Side-chain replacements in an antibody Fv against a DUF2262 protein

The starting design is an antibody Fv that sits against the strands and neighbouring loops of a DUF2262 domain-containing protein from Bacteroidota. All structures and all shifts in binding described here come from computation, and none has been checked by experiment.

Target sequence: MGIFGNLFGSKKLKTTDSDFGEIESFSTRGNDVGWQVNKRFLNCNIEILIAGNKDGISENQKRILLNALNNETEIKSESEKALKEPFENAEIEFVSIEEHFELKGISVGDEGFEMAFQEKEGQNNFFNVHFENNKQVGVSIDG

Starting design: VH: QVQLQQSDAELVKPGASVKISCKASGYNFKKYRIHWVKQKPEQGLEWIGYIIPRIGLAKYNEKFKGKATLTADKSSSTAYMQLNSLTSEDSAVYFCKMDSFYYWGQGTTLTVSS VL: DIVMTQSQKFMSTSLGNRVSVTCKASQNIGSFLAWFQQKPGQSPKTLIYSASNRHSGVPDRFTGSGSGTDFTLTINNVQSEDLAEYFCQQYNGYPRTFGGGTKLEIK

A model of the two together, with the target as the first chain:
């Protein structure tokens, strides 16, 4: 086990999900398993991270994720609302999501999800848009 | 005023476990990731991982997988780091920090006595 | 993992002097670099982000420069309150990694 003497990284778990096919873990902590799915969304190759368990992704988590993936126009519009606010507060022109950001990932839990947008210019920050029921509930900025 | 208030210093025996807390105030706790950083004397700083409090998802430095477990309690606005199977190498100051560059907790000193 | 190297572990100087703390990345990290100051018994404090941008409230005698792999924190007109350890940190990727630190002594 030793933290600095471990010769391997975490062994990846694999399971088959009825909606996403074969999925694999990125993190394992007892019964808590982080699952990863790669997809295209908003014209970007993205990493989807899901806070599940050893049995896979829950039905609720699948509902949240599929509702987002199947409603791309709504999610884009909601993301734009959240992402505009920091620009307006800083008196910086917001042109479009595509001009300012590259979507890097979606992280899914039991109550909603978070979208991570990497800023292309400026301070090189990540903008994380938080969602519940396909509505944005705010943005946080990660440097 | 954003504050991250960490739990008090710990003195523990080898083989034990410890759970360090980081209580947030002054902002919307569930919107920001909480990072954890280890600092040993003469060795500088090491990033342990982060947790996303809204959804409970944690990401770890490979070096700390199996050693650290990160959790968050949204109702109390508190993040936790549990360290297992303690050895003298785990003696350090541990910091929580908000996902921005701006706010660090005051640090929690862990001493693992042989 | 991106290795951040601060080759000088200790530096000593006199009040009013100019000092430069260097930091080298093991691969190109663009401008995704921050500098932190840590005074004895305190948590780290951000000085510089994005390689050259001063954080709010940081005196203008602190300047950051460089890009790619070679970075420098310059402290002009060193003051007694600058007694601290200085760390660089990359945020180009995960894991976040830090330099080993440079302790500045004033005398």
């Amino acid at each position: 086990m030793g933290i600095f003497g471990n010769l391997f990284g975490s062994k990846k778990l694999k399971t088959t999900d009825s909606d996403f096919g074969e999925i694999e873990s990125f993190s394992t902590r007892g019964n808590d398993v982080g699952w990863q799915v790669n997809k295209r969304f908003l014209n970007c190759n993205i990493e989807i991270l899901i806070a599940g368990n050893k049995d896979g992704i829950s039905e609720n988590q699948k509902r949240i994720l599929l509702n987002a993936l199947n409603n791309e126009t709504e999610i884009k519009s909601e993301s734009e609302k959240a992402l505009k606010e920091p620009f307006e507060n800083a008196e910086i022109e917001f042109v479009s999501i595509e001009e300012h950001f590259e979507l890097k990932g979606i992280s899914v839990g039991d109550e909603g999800f978070e979208m991570a947008f990497q800023e292309k210019e400026g301070q090189n920050n990540f903008f994380n848009v938080h969602f519940e029921n396909n509505k944005q509930v705010g943005v946080s900025i990660d440097g | 005023q954003v504050q991250l208030q960490q739990s008090d210093a710990e003195l523990v025996k080898p083989g034990a476990s410890v759970k360090i807390s980081c209580k947030a105030s002054g902002y919307n706790f569930k919107k920001y990731r909480i990072h954890w950083v280890k600092q040993k004397p003469e060795q500088g700083l090491e990033w342990i991982g982060y947790i996303i409090p809204r959804i409970g998802l944690a990401k770890y430095n490979e070096k700390f997988k199996g050693k650290a477990t990160l959790t968050a309690d949204k109702s109390s606005s508190t993040a936790y780091m549990q360290l297992n199977s303690l050895t003298s190498e785990d003696s350090a100051v541990y910091f929580c920090k908000m996902d921005s560059f701006y706010y660090w907790g005051q640090g929690t000193t862990l001493t693992v006595s042989s | 993992d991106i290795v951040m190297t601060q080759s000088q572990k200790f530096m000593s100087t006199s009040l009013g002097n100019r000092v430069s703390v260097t930091c080298k990345a093991s691969q190109n990290i663009g401008s995704f670099l921050a500098w932190f100051q840590q005074k004895p018994g305190q948590s780290p404090k951000t000085l510089i982000y994005s390689a050259s941008n001063r954080h709010s409230g940081v005196p203008d005698r602190f300047t950051g420069s460089g890009s790619g792999t070679d970075f420098t924190l310059t402290i002009n007109n060193v003051q007694s309150e600058d007694l601290a350890e200085y760390f660089c940190q990359q945020y180009n990727g995960y894991p976040r990694t830090f330099g080993g630190g440079t302790k500045l002594e004033i005398k």

Binder residues carry the prefix H: for the heavy chain or L: for the light chain, and target residues have no prefix. Numbering is sequential along each chain.

The heavy chain supplies most of the interface. In CDR-H1, the backbone of H:Lys31 hydrogen-bonds to His130 and Ser140, and H:Arg33 forms salt bridges with Glu114 and Asp142. In CDR-H2, H:Arg54 pairs with Glu132, while H:Ile52, H:Ile55 and H:Leu57 rest on the strands. The light chain reaches Asn124 and the terminal Gly143.

The first design changes H:Lys31 to Pro, and predicted binding is greatly reduced. The backbone hydrogen bonds to His130 and Ser140 give way to a complex that cannot be modelled reliably. Proline has no amide hydrogen and restricts backbone geometry, so it probably disturbs the conformation those bonds need.

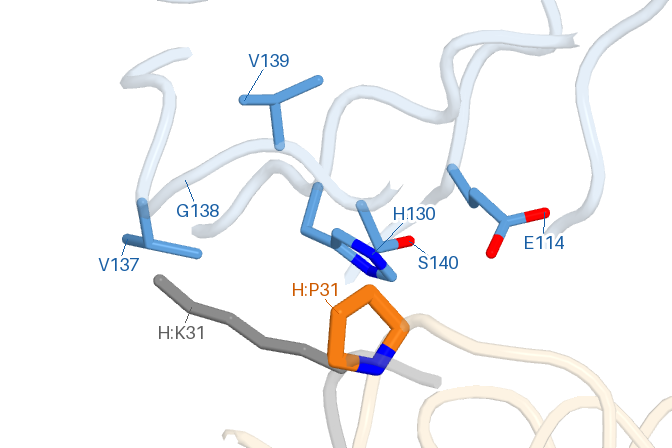
H:Lys31 to Pro, overlaid on the earlier pose near His130 and Ser140, with the old side chain gray, the new one orange and target residues blue. Only one of the repeated predictions is pictured each time, with dashes for its possible hydrogen bonds; the discussion ignores those that don't recur across predictions.

Changing L:Ser31 to Arg is expected to reduce affinity. The CDR-L1 serine only grazes Asn124, and arginine finds no lasting partner. The binder shifts, gaining hydrogen bonds to Asn128 and Asp142 but losing packing against Ile50 and Ser10, apparently a poor exchange.

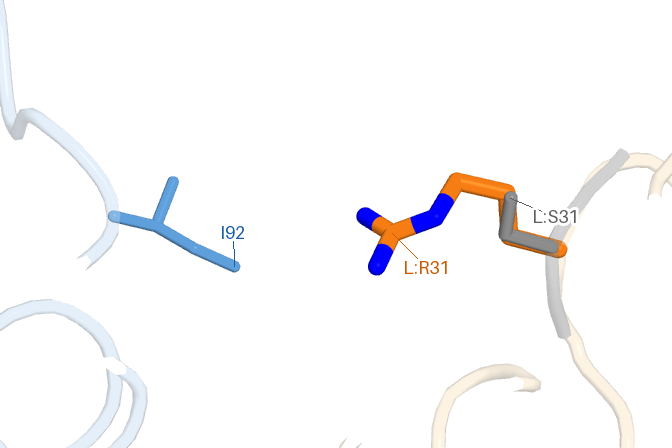
L:Ser31 to Arg, with the old binder overlaid on the new pose and target Ile92 drawn.

With H:Ile55 changed to Asn, the modelled interaction gets much weaker. Isoleucine lies against Ser107 and Val108, whereas the variant has no dependable placement. Asparagine is similar in size but polar, which suggests that this spot needs a nonpolar surface.

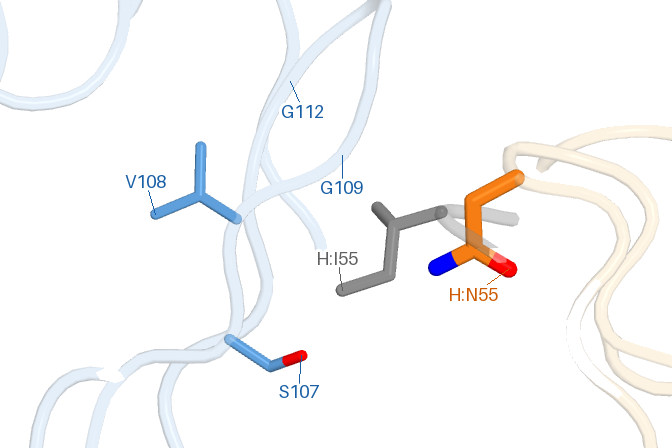
H:Ile55 to Asn, beside target Ser107 and Val108.

The replacement of H:Ser100 with Ile sharply reduces predicted binding. This CDR-H3 serine makes only slight contact with Ile141, yet with isoleucine the binding arrangement becomes uncertain. A larger, branched side chain may not fit the loop here.

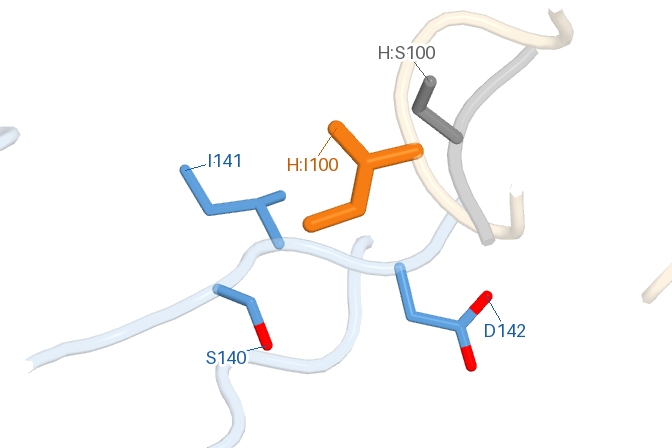
H:Ser100 to Ile, overlaid on the earlier pose near target Ser140, Ile141 and Asp142.

Taking H:Ile52 to Tyr is expected to reduce affinity greatly. Isoleucine rests against Glu114, and the tyrosine design settles into no convincing complex. The ring plausibly crowds the place where Glu114 meets H:Arg33.

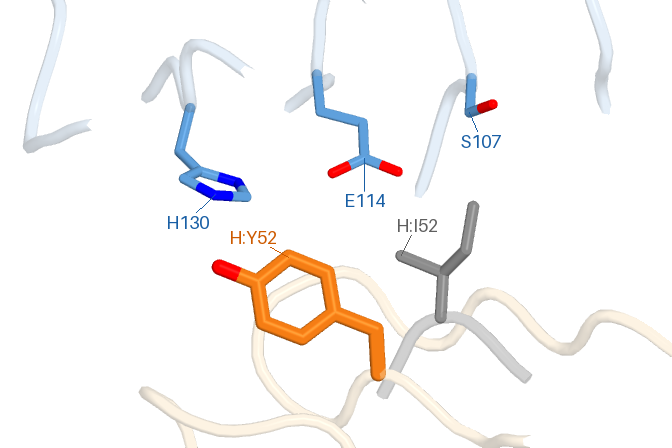
H:Ile52 to Tyr, with target Ser107, Glu114 and His130.

When L:Arg96 becomes Met, predicted binding falls steeply. The CDR-L3 arginine hydrogen-bonds to the backbone of Gly143, which a methionine side chain cannot do, and the variant's placement is unreliable. Losing a positive charge near Asp142 may add to the cost.

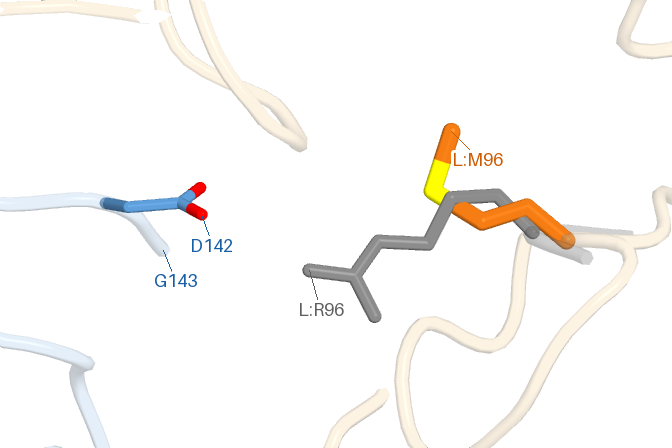
L:Arg96 to Met, overlaid on the earlier pose beside target Asp142 and Gly143.

Changing L:Phe32 to Thr is expected to enhance affinity. Phenylalanine touches Asn124, while threonine touches both Asn124 and Asn125. Nearby, L:Ser31 gains a backbone hydrogen bond with Gly122, and L:Asn92 bonds to Asn124. Farther away, H:Thr69 meets Arg29 and H:Lys65 leaves Ser10. The smaller, polar side chain seems to let the light chain settle against this polar target loop. This design replaces the starting one as the running best.

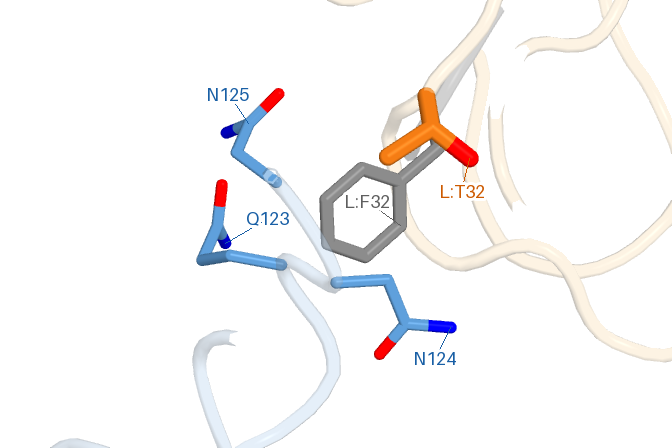
L:Phe32 to Thr, with the old binder overlaid on the new pose near target Gln123, Asn124 and Asn125.

On that background, H:Leu57 to Tyr makes the modelled interaction far weaker. Leucine occupies a largely hydrophobic patch formed by Phe26, Leu49, Ile50, Ala51 and Ser107. Tyrosine yields no trustworthy complex, perhaps because its long, rigid ring and hydroxyl cannot be accommodated there.

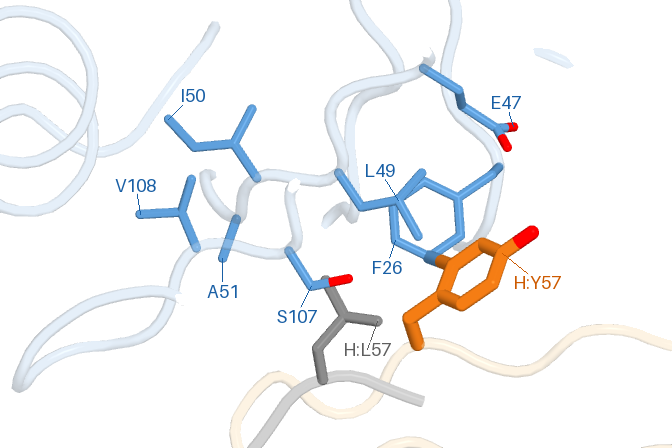
H:Leu57 to Tyr, among target Phe26, Leu49, Ile50 and Ala51.

The design that takes H:Arg33 to Tyr shows a large drop in predicted binding. Arginine bridges the carboxylates of Glu114 and Asp142, and with neutral tyrosine the binder's position is uncertain. Loss of that charge pairing is the likely cause.

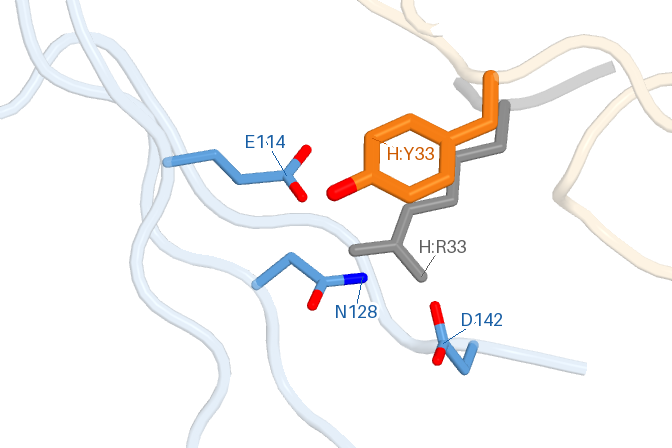
H:Arg33 to Tyr, overlaid on the earlier pose with target Glu114, Asn128 and Asp142.

Replacing H:Arg54 with Phe reduces predicted binding. Arginine lies against His130 and forms a salt bridge with Glu132, whereas phenylalanine spreads over Glu111, Gly112, Phe113 and Glu132. H:Lys31 gains a hydrogen bond to Val137 but loses Ser140, and H:Ile52 leaves Glu114. The new packing appears not to repay the lost polar contacts.

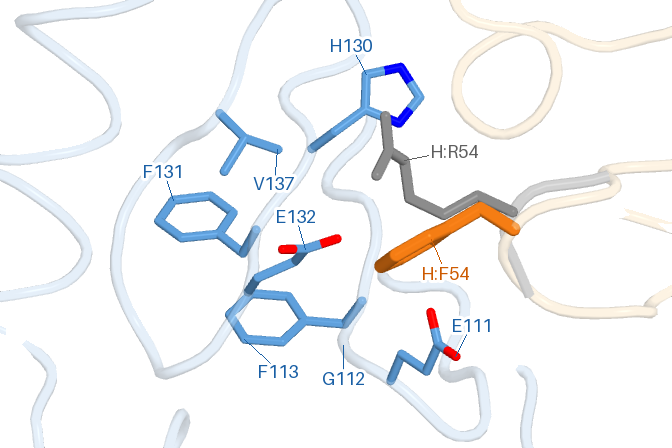
H:Arg54 to Phe, near target Glu111, Phe113, His130 and Glu132.

With H:Phe101 changed to Leu, the modelled interaction gets stronger. Neither residue makes a persistent contact with the target, so the contacts do not explain the gain, although an effect on the shape of CDR-H3 is possible. H:Leu101 joins L:Thr32 in the running best.

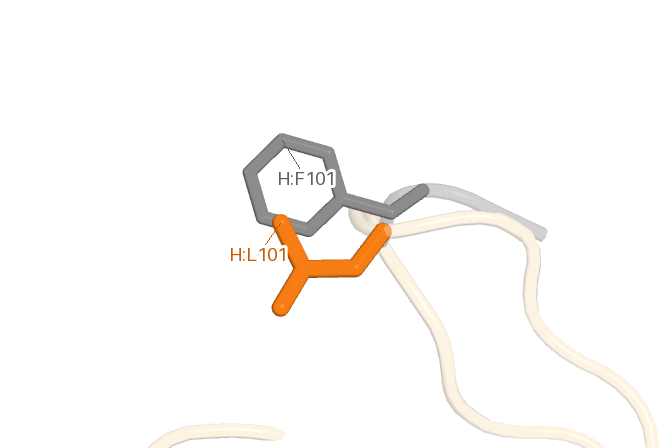
H:Phe101 to Leu, with no target residue near enough to draw.

Next, H:Arg54 to Ile is expected to reduce affinity substantially. Isoleucine still touches Glu132 but gives up the salt bridge and the packing against His130 and Val137. H:Lys31 picks up Gly138 while losing its hydrogen bonds to Val139 and Ser140. Together with the phenylalanine design, this suggests that hydrophobic contact cannot substitute for arginine's charge and reach.

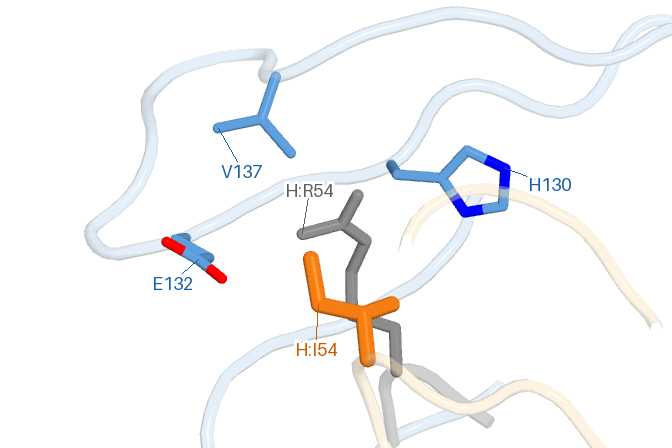
H:Arg54 to Ile, with target His130, Glu132 and Val137.

When L:Tyr91 becomes Leu, predicted binding is essentially unchanged. Leucine keeps the contact with Gly143 and drops the one with Asp142. H:Ser100 and H:Tyr102 gain hydrogen bonds to this end of the target, and H:Asp99 is no longer close to the like charge of Asp142, but H:Leu57 loses Ile50 and Ala51. These effects may cancel. The running best keeps its tyrosine.

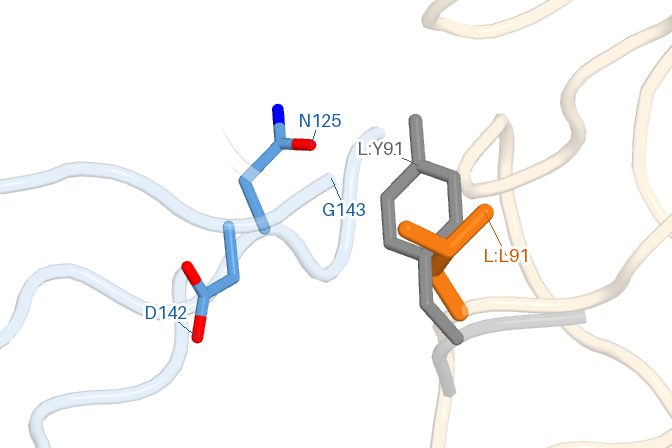
L:Tyr91 to Leu, beside target Asn125, Asp142 and Gly143.

Lengthening H:Asp99 to Glu makes the modelled interaction much weaker. Aspartate sits near the negative Asp142, but it also packs against Asp142 and Gly143 and hydrogen-bonds to the Gly143 backbone. Glutamate retains only the closeness of like charges, and H:Leu57 loses Ile50 and Ala51. The extra methylene seems to spoil a close fit without relieving the repulsion.

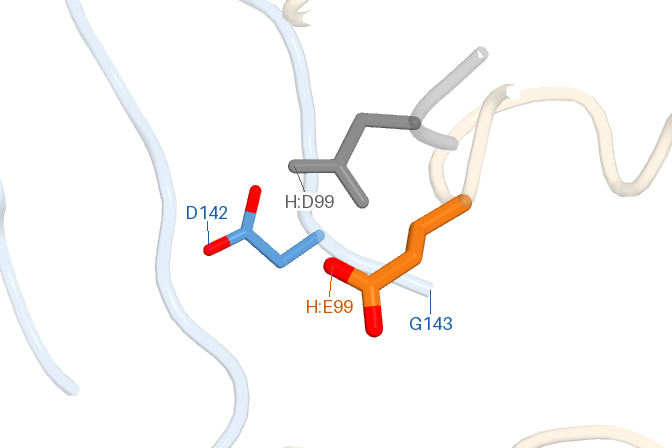
H:Asp99 to Glu, next to target Asp142 and Gly143.

Replacing H:Lys31 with Phe improves predicted binding. The backbone hydrogen bonds to His130 and Ser140 remain. Lysine's bond to Val139 and its packing against Ser140 are exchanged for packing against His130, Val137 and Gly138. H:Arg54 also gains a hydrogen bond to the Phe131 backbone, and H:Ile55 reaches Glu114. Unlike proline, phenylalanine appears to cover more of the strand surface while leaving the backbone undisturbed. The replacement enters the running best.

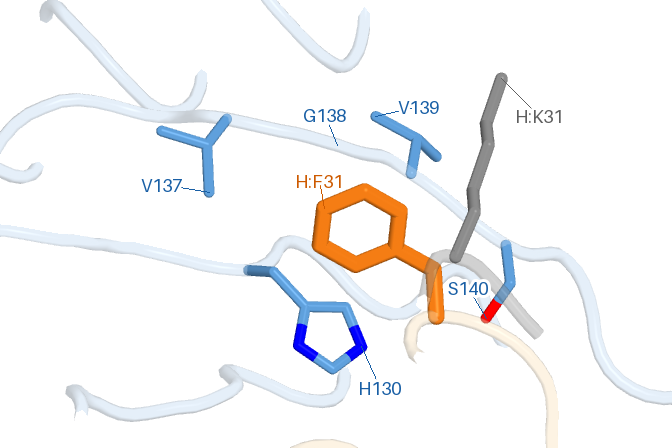
H:Lys31 to Phe, with target His130, Val137, Gly138 and Ser140.

Changing H:Arg33 to Val is expected to reduce affinity severely. The salt bridges to Glu114 and Asp142 disappear, and valine holds no stable contact. The binder shifts, breaking contacts made by H:Phe31, H:Ile52 and H:Arg54. Since both an aromatic and a small aliphatic residue fare badly here, the long, positive side chain is probably what matters.

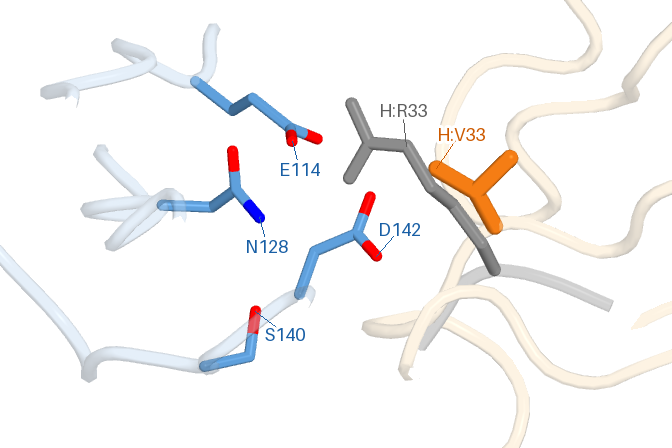
H:Arg33 to Val, near target Glu114, Asn128, Ser140 and Asp142.

The best design overall combines L:Phe32 to Thr, H:Phe101 to Leu and H:Lys31 to Phe. Its predicted binding is greatly improved over the start, and its interface is modelled with confidence.

Final design: VH: QVQLQQSDAELVKPGASVKISCKASGYNFKFYRIHWVKQKPEQGLEWIGYIIPRIGLAKYNEKFKGKATLTADKSSSTAYMQLNSLTSEDSAVYFCKMDSLYYWGQGTTLTVSS VL: DIVMTQSQKFMSTSLGNRVSVTCKASQNIGSTLAWFQQKPGQSPKTLIYSASNRHSGVPDRFTGSGSGTDFTLTINNVQSEDLAEYFCQQYNGYPRTFGGGTKLEIK

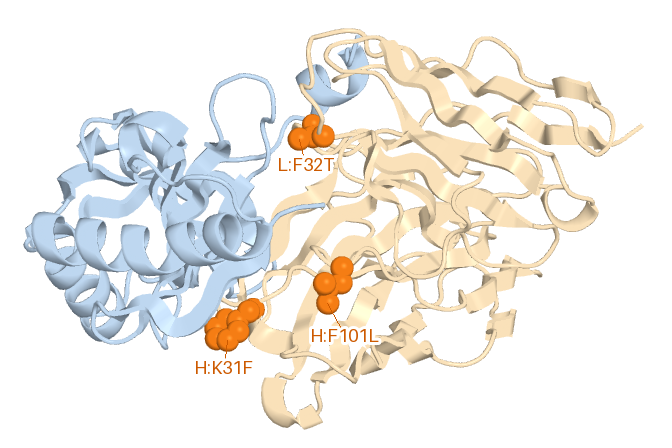
The final complex, with the target pale blue, the binder pale orange and the replaced side chains as orange spheres.

The predictions favor a binder that meets this target's acidic residues with arginine: H:Arg33 at Glu114 and Asp142, H:Arg54 at Glu132, and L:Arg96, which pairs with Asp142 in the final model. They favor aliphatic side chains at H:Ile52, H:Ile55 and H:Leu57, and an aromatic ring at H:Phe31 whose backbone still bonds to His130 and Ser140. Small, polar L:Thr32 suits the Asn124 loop, short H:Asp99 and H:Ser100 suit the target's terminus, and H:Leu101 is preferred to phenylalanine despite making no steady contact.

The same predictions argue against trading those arginines for neutral residues, putting tyrosine or asparagine into the tested CDR-H2 packing positions, placing proline where H:Phe31 sits, or enlarging H:Asp99, H:Ser100 or L:Ser31.